Shaping an antibody against a LysR-type helix-turn-helix domain

The surface this antibody covers is mostly helical, with a short strand and some loops alongside, and it mixes charged and polar side chains with hydrophobic ones. It belongs to an HTH lysR-type domain-containing protein from Phyllobacteriaceae.

Target sequence: MDMIEAMKVAVAVARHNSFSSASRDLRLSAASVSRIVADLEADLGVRLFNRTTRQINLTDAGMEFVQKSTCLLEELDLMRSAVRERHDTPAASSTSPA

Starting antibody Fv: VH: QVQLVQSGAEVKKPGSSVKVSCKASGYTISFLGLHWVRQAPGQGLEWMGWITPSSGFTQYNEKFKGRVTITADKSTSTAYMELSSLRSEDTAVYYCARLDVFNSYWGQGTTVTVSS VL: DIQMTQSPSSLSASVGDRVTITCKASQNINNNLAWYQQKPGKAPKSLISSATRLQSGVPSRFSGSGSGTDFTLTISSLQPEDFATYFCQQQNNLPWTFGQGTKVEIK

The two are predicted to dock like this:
Amino acid sequence: MDMIEAMKVAVAVARHNSFSSASRDLRLSAASVSRIVADLEADLGVRLFNRTTRQINLTDAGMEFVQKSTCLLEELDLMRSAVRERHDTPAASSTSPA
Amino acid sequence: QVQLVQSGAEVKKPGSSVKVSCKASGYTISFLGLHWVRQAPGQGLEWMGWITPSSGFTQYNEKFKGRVTITADKSTSTAYMELSSLRSEDTAVYYCARLDVFNSYWGQGTTVTVSS
Amino acid sequence: DIQMTQSPSSLSASVGDRVTITCKASQNINNNLAWYQQKPGKAPKSLISSATRLQSGVPSRFSGSGSGTDFTLTISSLQPEDFATYFCQQQNNLPWTFGQGTKVEIK
Repeated sequence: MDMIEAMKVAVAVARHNSFSSASRDLRLSAASVSRIVADLEADLGVRLFNRTTRQINLTDAGMEFVQKSTCLLEELDLMRSAVRERHDTPAASSTSPA
Repeated sequence: QVQLVQSGAEVKKPGSSVKVSCKASGYTISFLGLHWVRQAPGQGLEWMGWITPSSGFTQYNEKFKGRVTITADKSTSTAYMELSSLRSEDTAVYYCARLDVFNSYWGQGTTVTVSS
Repeated sequence: DIQMTQSPSSLSASVGDRVTITCKASQNINNNLAWYQQKPGKAPKSLISSATRLQSGVPSRFSGSGSGTDFTLTISSLQPEDFATYFCQQQNNLPWTFGQGTKVEIK
């Protein structure tokens, strides 16, 4: 299981409060989104989402998982941006040593 | 530190358009939703819509459908909200915000005044 | 659209008072409710998400309760910095909608 993909899927489902809207955003089929969530829940041994009618709620475990996943994904983005900025500075990467 | 810095105040005539920018500082906007919310003088808050910058996926408040366009440029970490066919009742402070279940970051607001 | 109705529209209170603000949704929104604080000339600040989840850095004197259609924000012991306008917001159905606000003023 691709845990980064699973984290992104869980965060998107939580943000959209909808598997179908999340699937359109992620450019995945609704079936794939549902399967990834089900696989993630099986791997963790807990439910992350409750489904009632056509609405979705985070369980307590789901809130914790989405919160920690959001933080991890942001740290990954910050790390990539920091590396890119440090090595993408025009002409400032070396000053004339005298 | 995540900060959202918006473009400056604007004065517009009825029938024109306004485009407000929102630049994320301290990170690259990507998979999290970025929201636009406005507040008319002395009034409450009104959700306009959101975008997922990584995909360009948008959803809008139907009240503004046809007049609002939200876009994002990941390479500059900047989102934009354009409101067309402006009316006097569009006079408001416009906020960009990252509103997820656990954190919120709000821009400083952009005052748009629509007057003839 | 889901209508969010806050009560009261305004109140006067003293430092140290227990303050209760209610928010009623026009239909079931489960626990998909947020509370915000806004001071004049400033952007809103998120206080509570998912009806009961205190946001990072928000003092523990703030608490949220409720589910379904009836929700409450409580400030257990009002402090000078708590005089502000408070808004609820539902995140259950698009468009996301806010309550009209409750202004908390110094008595």

Binder residues carry HC or LC for the heavy or light chain, and numbering runs sequentially along each chain, without an antibody scheme. All structures and outcomes here are computed, and none is confirmed by experiment. Each step modifies the current lead, the best design so far, which at first is the starting Fv.

1. Is the HC W50F/F102L variant a predicted improvement over the starting design? Result: No, it is a step backward. In the lead, HC W50 in CDR-H2 rests against target R15 and H16, and HC F102 in CDR-H3 against target M63, V66 and Q67. The variant cannot be placed reliably on the target. Both substitutions shrink an aromatic side chain and may cost packing, but neither can be blamed alone.

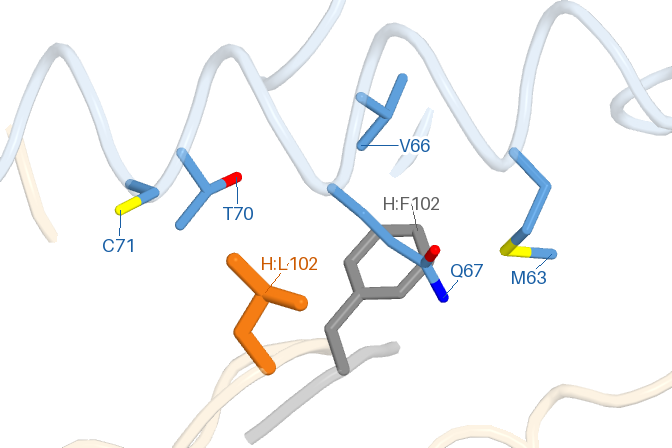
HC F102L near target M63, V66 and Q67, with the old side chain gray, the new one orange and target residues blue. These views use one predicted model apiece and draw its polar contacts as dashes; a bond that most other predictions lack is treated as absent in the text.

2. How would HC F31L change the binder's engagement with the target? Result: It greatly weakens predicted engagement. HC F31 in CDR-H1 lies against target V11 and L73 while its backbone hydrogen-bonds to target R15. With leucine, no dependable binding arrangement emerges. Leucine is also hydrophobic, so the ring's size or flat shape may be what matters.

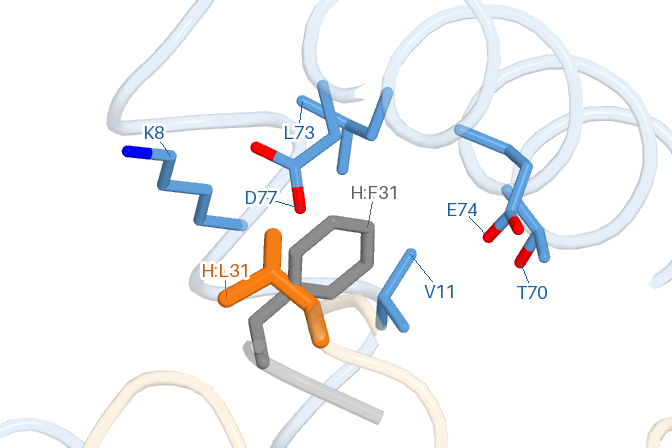
HC F31L beside target V11 and L73.

3. Does the LC N30W variant still hold onto the target as well as before? Result: Yes, and it is predicted to hold even better. In CDR-L1, the asparagine hydrogen-bonds to target Q55 and touches target N57, whereas tryptophan lies against target T52 and Q55. Elsewhere, HC S30 gains a hydrogen bond to target D77, and LC N92 loses its backbone bond to target N17. Added nonpolar surface plausibly outweighs the lost bonds. This variant becomes the current lead.

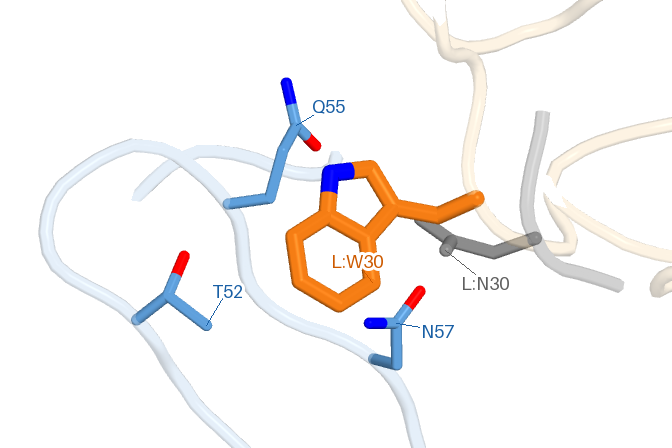
LC N30W with target T52, Q55 and N57.

4. Is HC G33N an improvement over the current lead? Result: No, it is a large step backward in predicted binding. HC G33 in CDR-H1 only grazes target R15, and the asparagine variant has no trustworthy placement. Glycine may be valuable for the room it leaves or the backbone shape it allows.

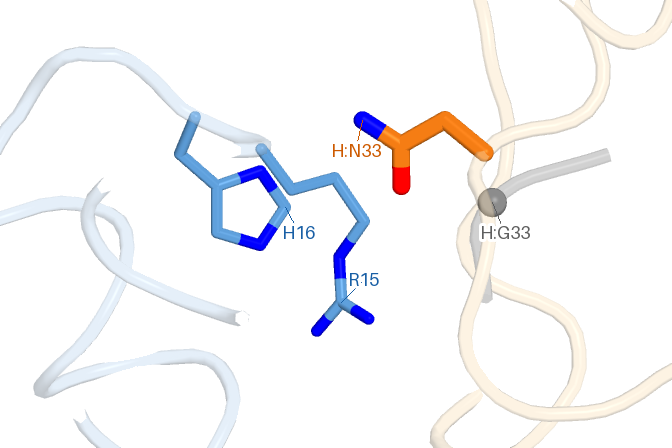
HC G33N near target R15 and H16.

5. How would LC N92R change engagement with the target? Result: It strengthens modelled engagement. LC N92 in CDR-L3 hydrogen-bonds to target Q55. Arginine keeps that partner and also bonds to target N57 and the backbone of target I56, probably because its long side chain carries hydrogen-bond donors as far as the strand. LC W30 also gains contact with target N57, and LC R53 a hydrogen bond to target Q67. The substitution is carried forward.

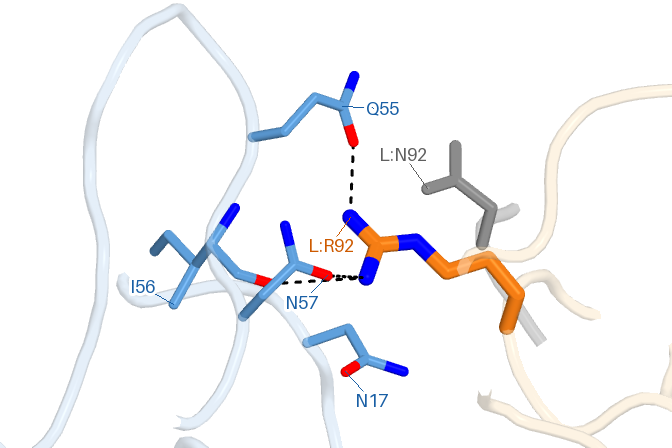
LC N92R with target N17, Q55, I56 and N57.

6. Does the HC V101P/LC S50W variant hold on as well as the current lead? Result: Yes, and better still by prediction. LC S50 in CDR-L2 scarcely reaches target M63, while tryptophan covers the hydrophobic patch of target L58, M63 and V66. In CDR-H3, HC V101 has no consistent contact, and proline just brushes target V66, Q67 and T70. Burying the patch is an appealing explanation, but proline may also stiffen its loop, and the effects cannot be separated. Both substitutions join the lead.

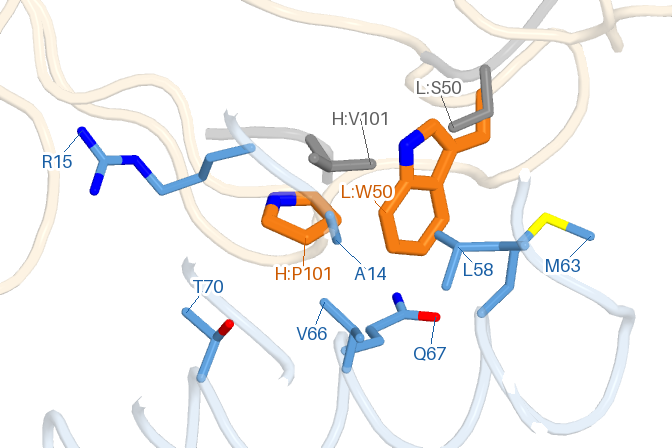
LC S50W and HC V101P near target L58, M63, V66, Q67 and T70.

7. Is HC F31Y an improvement for binding the target? Result: No, it is predicted to be on par. Phenylalanine contacts target L73 and bonds through its backbone to target R15. Tyrosine keeps the L73 contact, lacks that backbone bond, and both touches and hydrogen-bonds to target K8 and D77. The new bonds may only repay the lost one and the cost of stripping water from polar groups. The lead keeps phenylalanine.

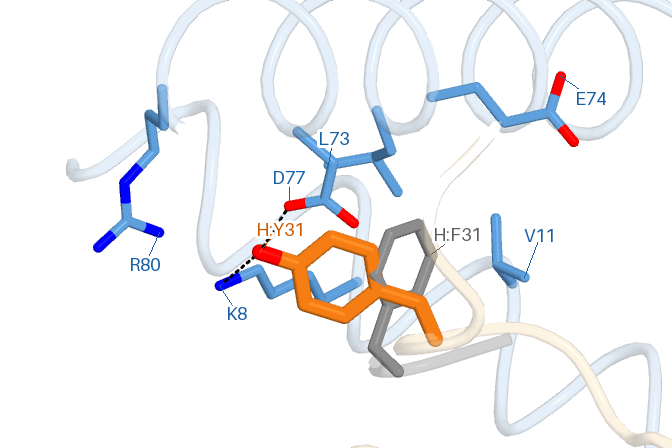
HC F31Y among target K8, L73 and D77.

8. What would HC F57T do to engagement? Result: It sharply weakens computed engagement. The ring of HC F57 in CDR-H2 spreads across target H16, R24 and D25, whereas threonine only skims the latter two. A short side chain apparently cannot replace a broad aromatic face, which can pack well even against polar residues.

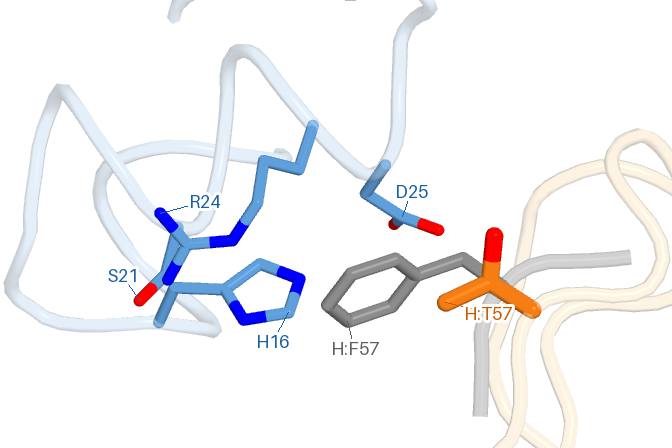
HC F57T beside target H16, R24 and D25.

9. Does the LC W30L variant still hold on as well as before? Result: Yes, about as well in the prediction. Leucine lies against target Q55 and N57 as tryptophan does, although hydrogen bonds from HC S30 to target D77 and from LC R92 to target Q55 drop out. This position seems to accept nonpolar packing without needing a ring. Tryptophan stays in the lead.

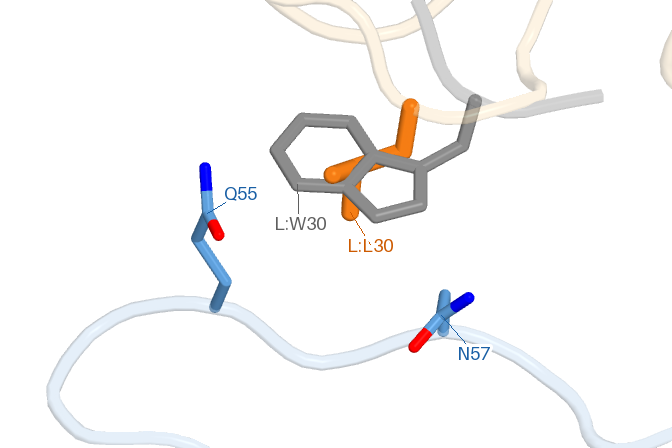
LC W30L with target Q55 and N57.

10. Does LC N32G improve on the current lead? Result: No, predicted binding is about level. LC N32 in CDR-L1 makes only glancing contact with target N17, and glycine makes no lasting contact. The side chain appears to contribute little, and the lead is unchanged.

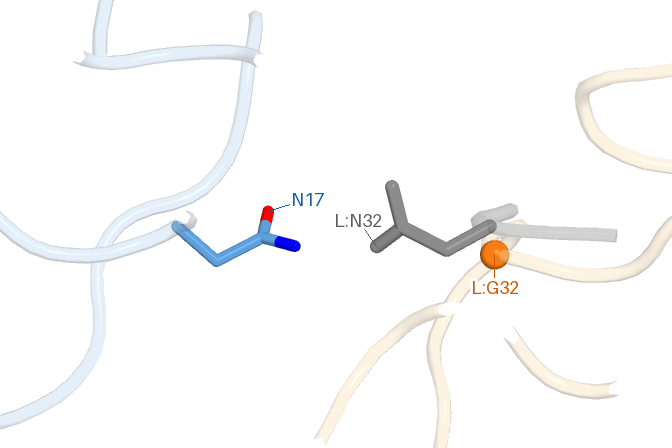
LC N32G near target N17.

11. How would HC L32F change engagement? Result: It leaves predicted engagement essentially unchanged. Leucine in CDR-H1 touches target T70, and phenylalanine extends to target L73 and E74 too. HC F31 gains contact with target K8, and hydrogen bonds appear from the HC T28 backbone to target S81 and from HC N103 to target E74. The contacts do not explain why these additions bring no gain. The lead keeps leucine.

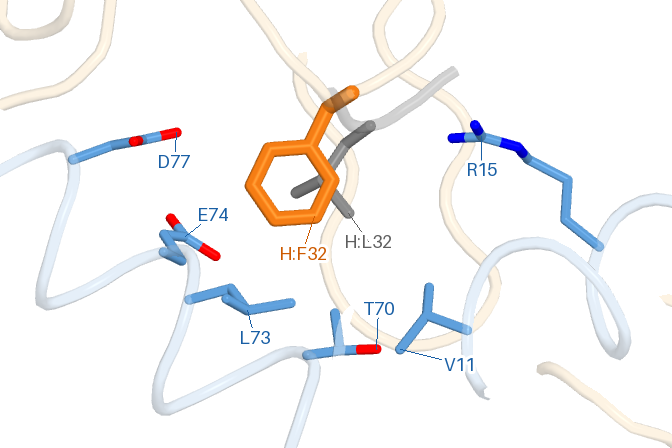
HC L32F beside target T70, L73 and E74.

12. Does the HC F57R variant hold onto the target as well as before? Result: No, it is predicted to hold on far less well. Arginine trades the ring's packing against target H16, R24 and D25 for a salt bridge to D25, placing its positive charge near that of R24. New contacts elsewhere include a salt bridge from HC D100 to target R15, but HC T52 and the HC F31 backbone lose their hydrogen bonds to that residue. Since threonine also fares badly here, losing the ring is the likely shared cause, perhaps compounded by repulsion.

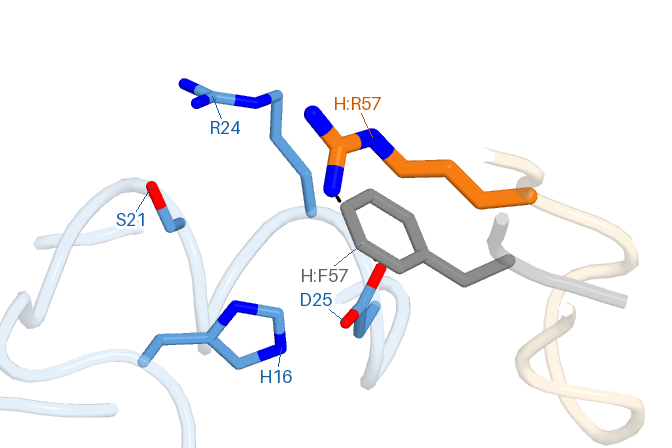
HC F57R with target H16, R24 and D25.

13. Is HC S55D an improvement over the current lead? Result: No, it is a major predicted setback. HC S55 in CDR-H2 hydrogen-bonds to the side chain and backbone of target D25, and its own backbone bonds to target R27. The variant's position on the target is uncertain. Aspartate removes a hydroxyl donor and would put negative charge beside target D25, either of which could account for the loss.

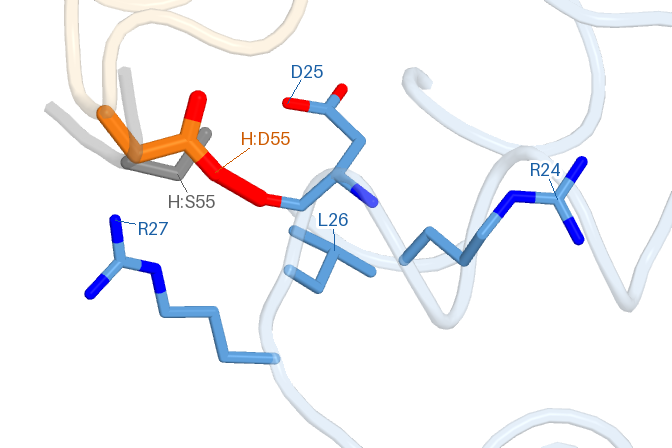
HC S55D near target D25 and R27.

14. How would HC G33Y/LC Q91R alter engagement? Result: It weakens modelled engagement. Tyrosine presses against target R15, which glycine hardly reaches, while arginine in CDR-L3 preserves glutamine's backbone bond to target N17. HC T28 gains contacts with target D77 and HC R98 with target E74, but HC F31 loses its backbone bond to target R15 and HC L32 leaves target T70. Added bulk may displace CDR-H1, consistent with step 4, though the LC substitution could also contribute.

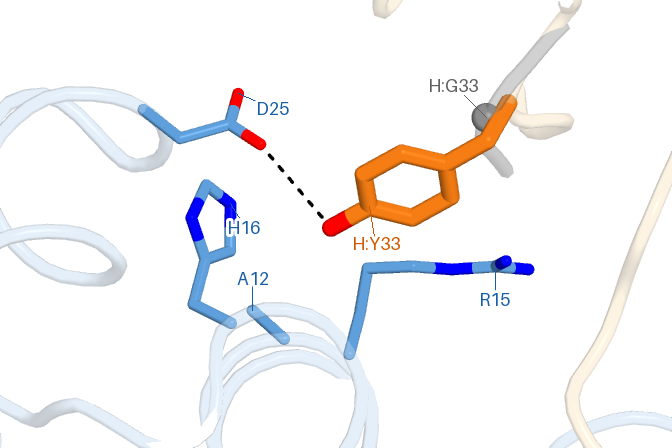
HC G33Y among target A12, R15, H16 and D25.

15. Does the HC F31L/LC R92E variant hold on as well as the current lead? Result: No, its predicted hold is much poorer. Leucine retains phenylalanine's contacts with target R15 and L73. Glutamate hydrogen-bonds to target N17 and Q55 but lacks arginine's bond to the target I56 backbone. Bonds from HC S55 to the target D25 backbone and from the LC Q91 backbone to target N17 also disappear. HC F31L is damaging alone in step 2, so glutamate's share is unclear.

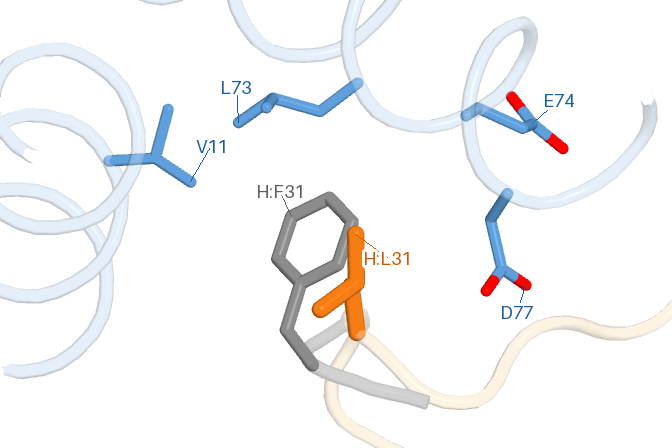
HC F31L near target V11, L73, E74 and D77.

16. Is HC T52E an improvement for binding the target? Result: No, predicted binding falls steeply. HC T52 in CDR-H2 hydrogen-bonds to target R15 and D25 and nestles against D25. With glutamate, no convincing complex emerges. Its charge might suit target R15, but the longer acidic side chain probably crowds the site and repels target D25.

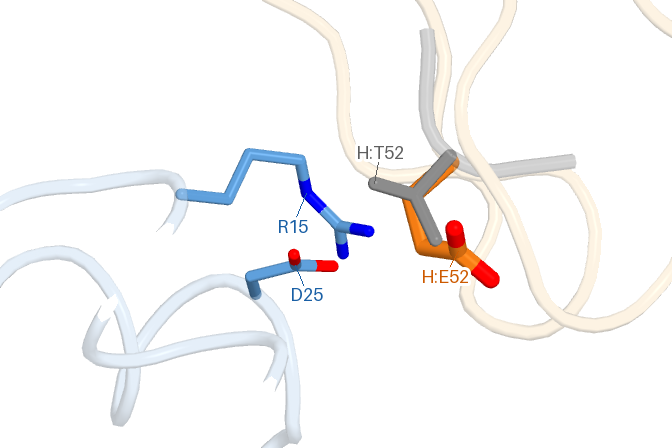
HC T52E with target R15 and D25.

The best design overall is the lead from step 6, carrying HC V101P and LC N30W/S50W/N92R. It is predicted to bind far better than the start, and its interface is modelled with confidence.

Final sequence: VH: QVQLVQSGAEVKKPGSSVKVSCKASGYTISFLGLHWVRQAPGQGLEWMGWITPSSGFTQYNEKFKGRVTITADKSTSTAYMELSSLRSEDTAVYYCARLDPFNSYWGQGTTVTVSS VL: DIQMTQSPSSLSASVGDRVTITCKASQNIWNNLAWYQQKPGKAPKSLISWATRLQSGVPSRFSGSGSGTDFTLTISSLQPEDFATYFCQQQRNLPWTFGQGTKVEIK

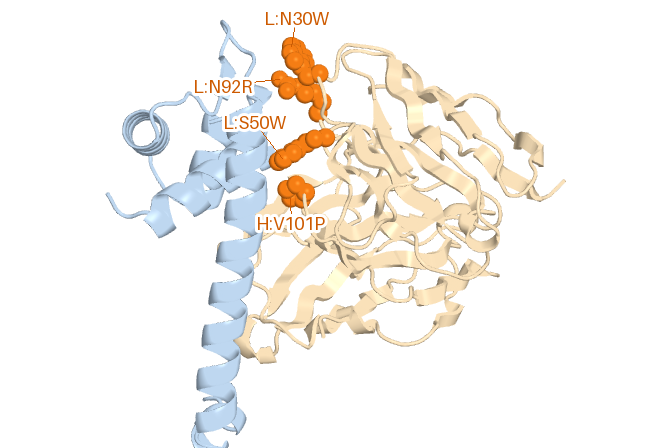
The whole final complex, with the target pale blue, the binder pale orange and side chains that differ from the start as orange spheres.

What, then, does this target want from a binder? Around target R15, H16, R24 and D25, the predictions favor an aromatic ring at HC 57, small hydroxyl-bearing side chains at HC 52 and HC 55, and glycine at HC 33. HC W50 also packs there, though it is never changed alone. Against target L73 they favor a ring at HC 31, either phenylalanine or tyrosine.

Along target Q55 to N57, they favor tryptophan or leucine at LC 30 and the long hydrogen-bond donor arginine at LC 92. They also favor tryptophan at LC 50, over target L58, M63 and V66, together with proline at HC 101, a gain seen only for the pair.

The predictions argue against acidic side chains beside target D25, removing the rings at HC 31 or HC 57, and adding bulk at HC 33.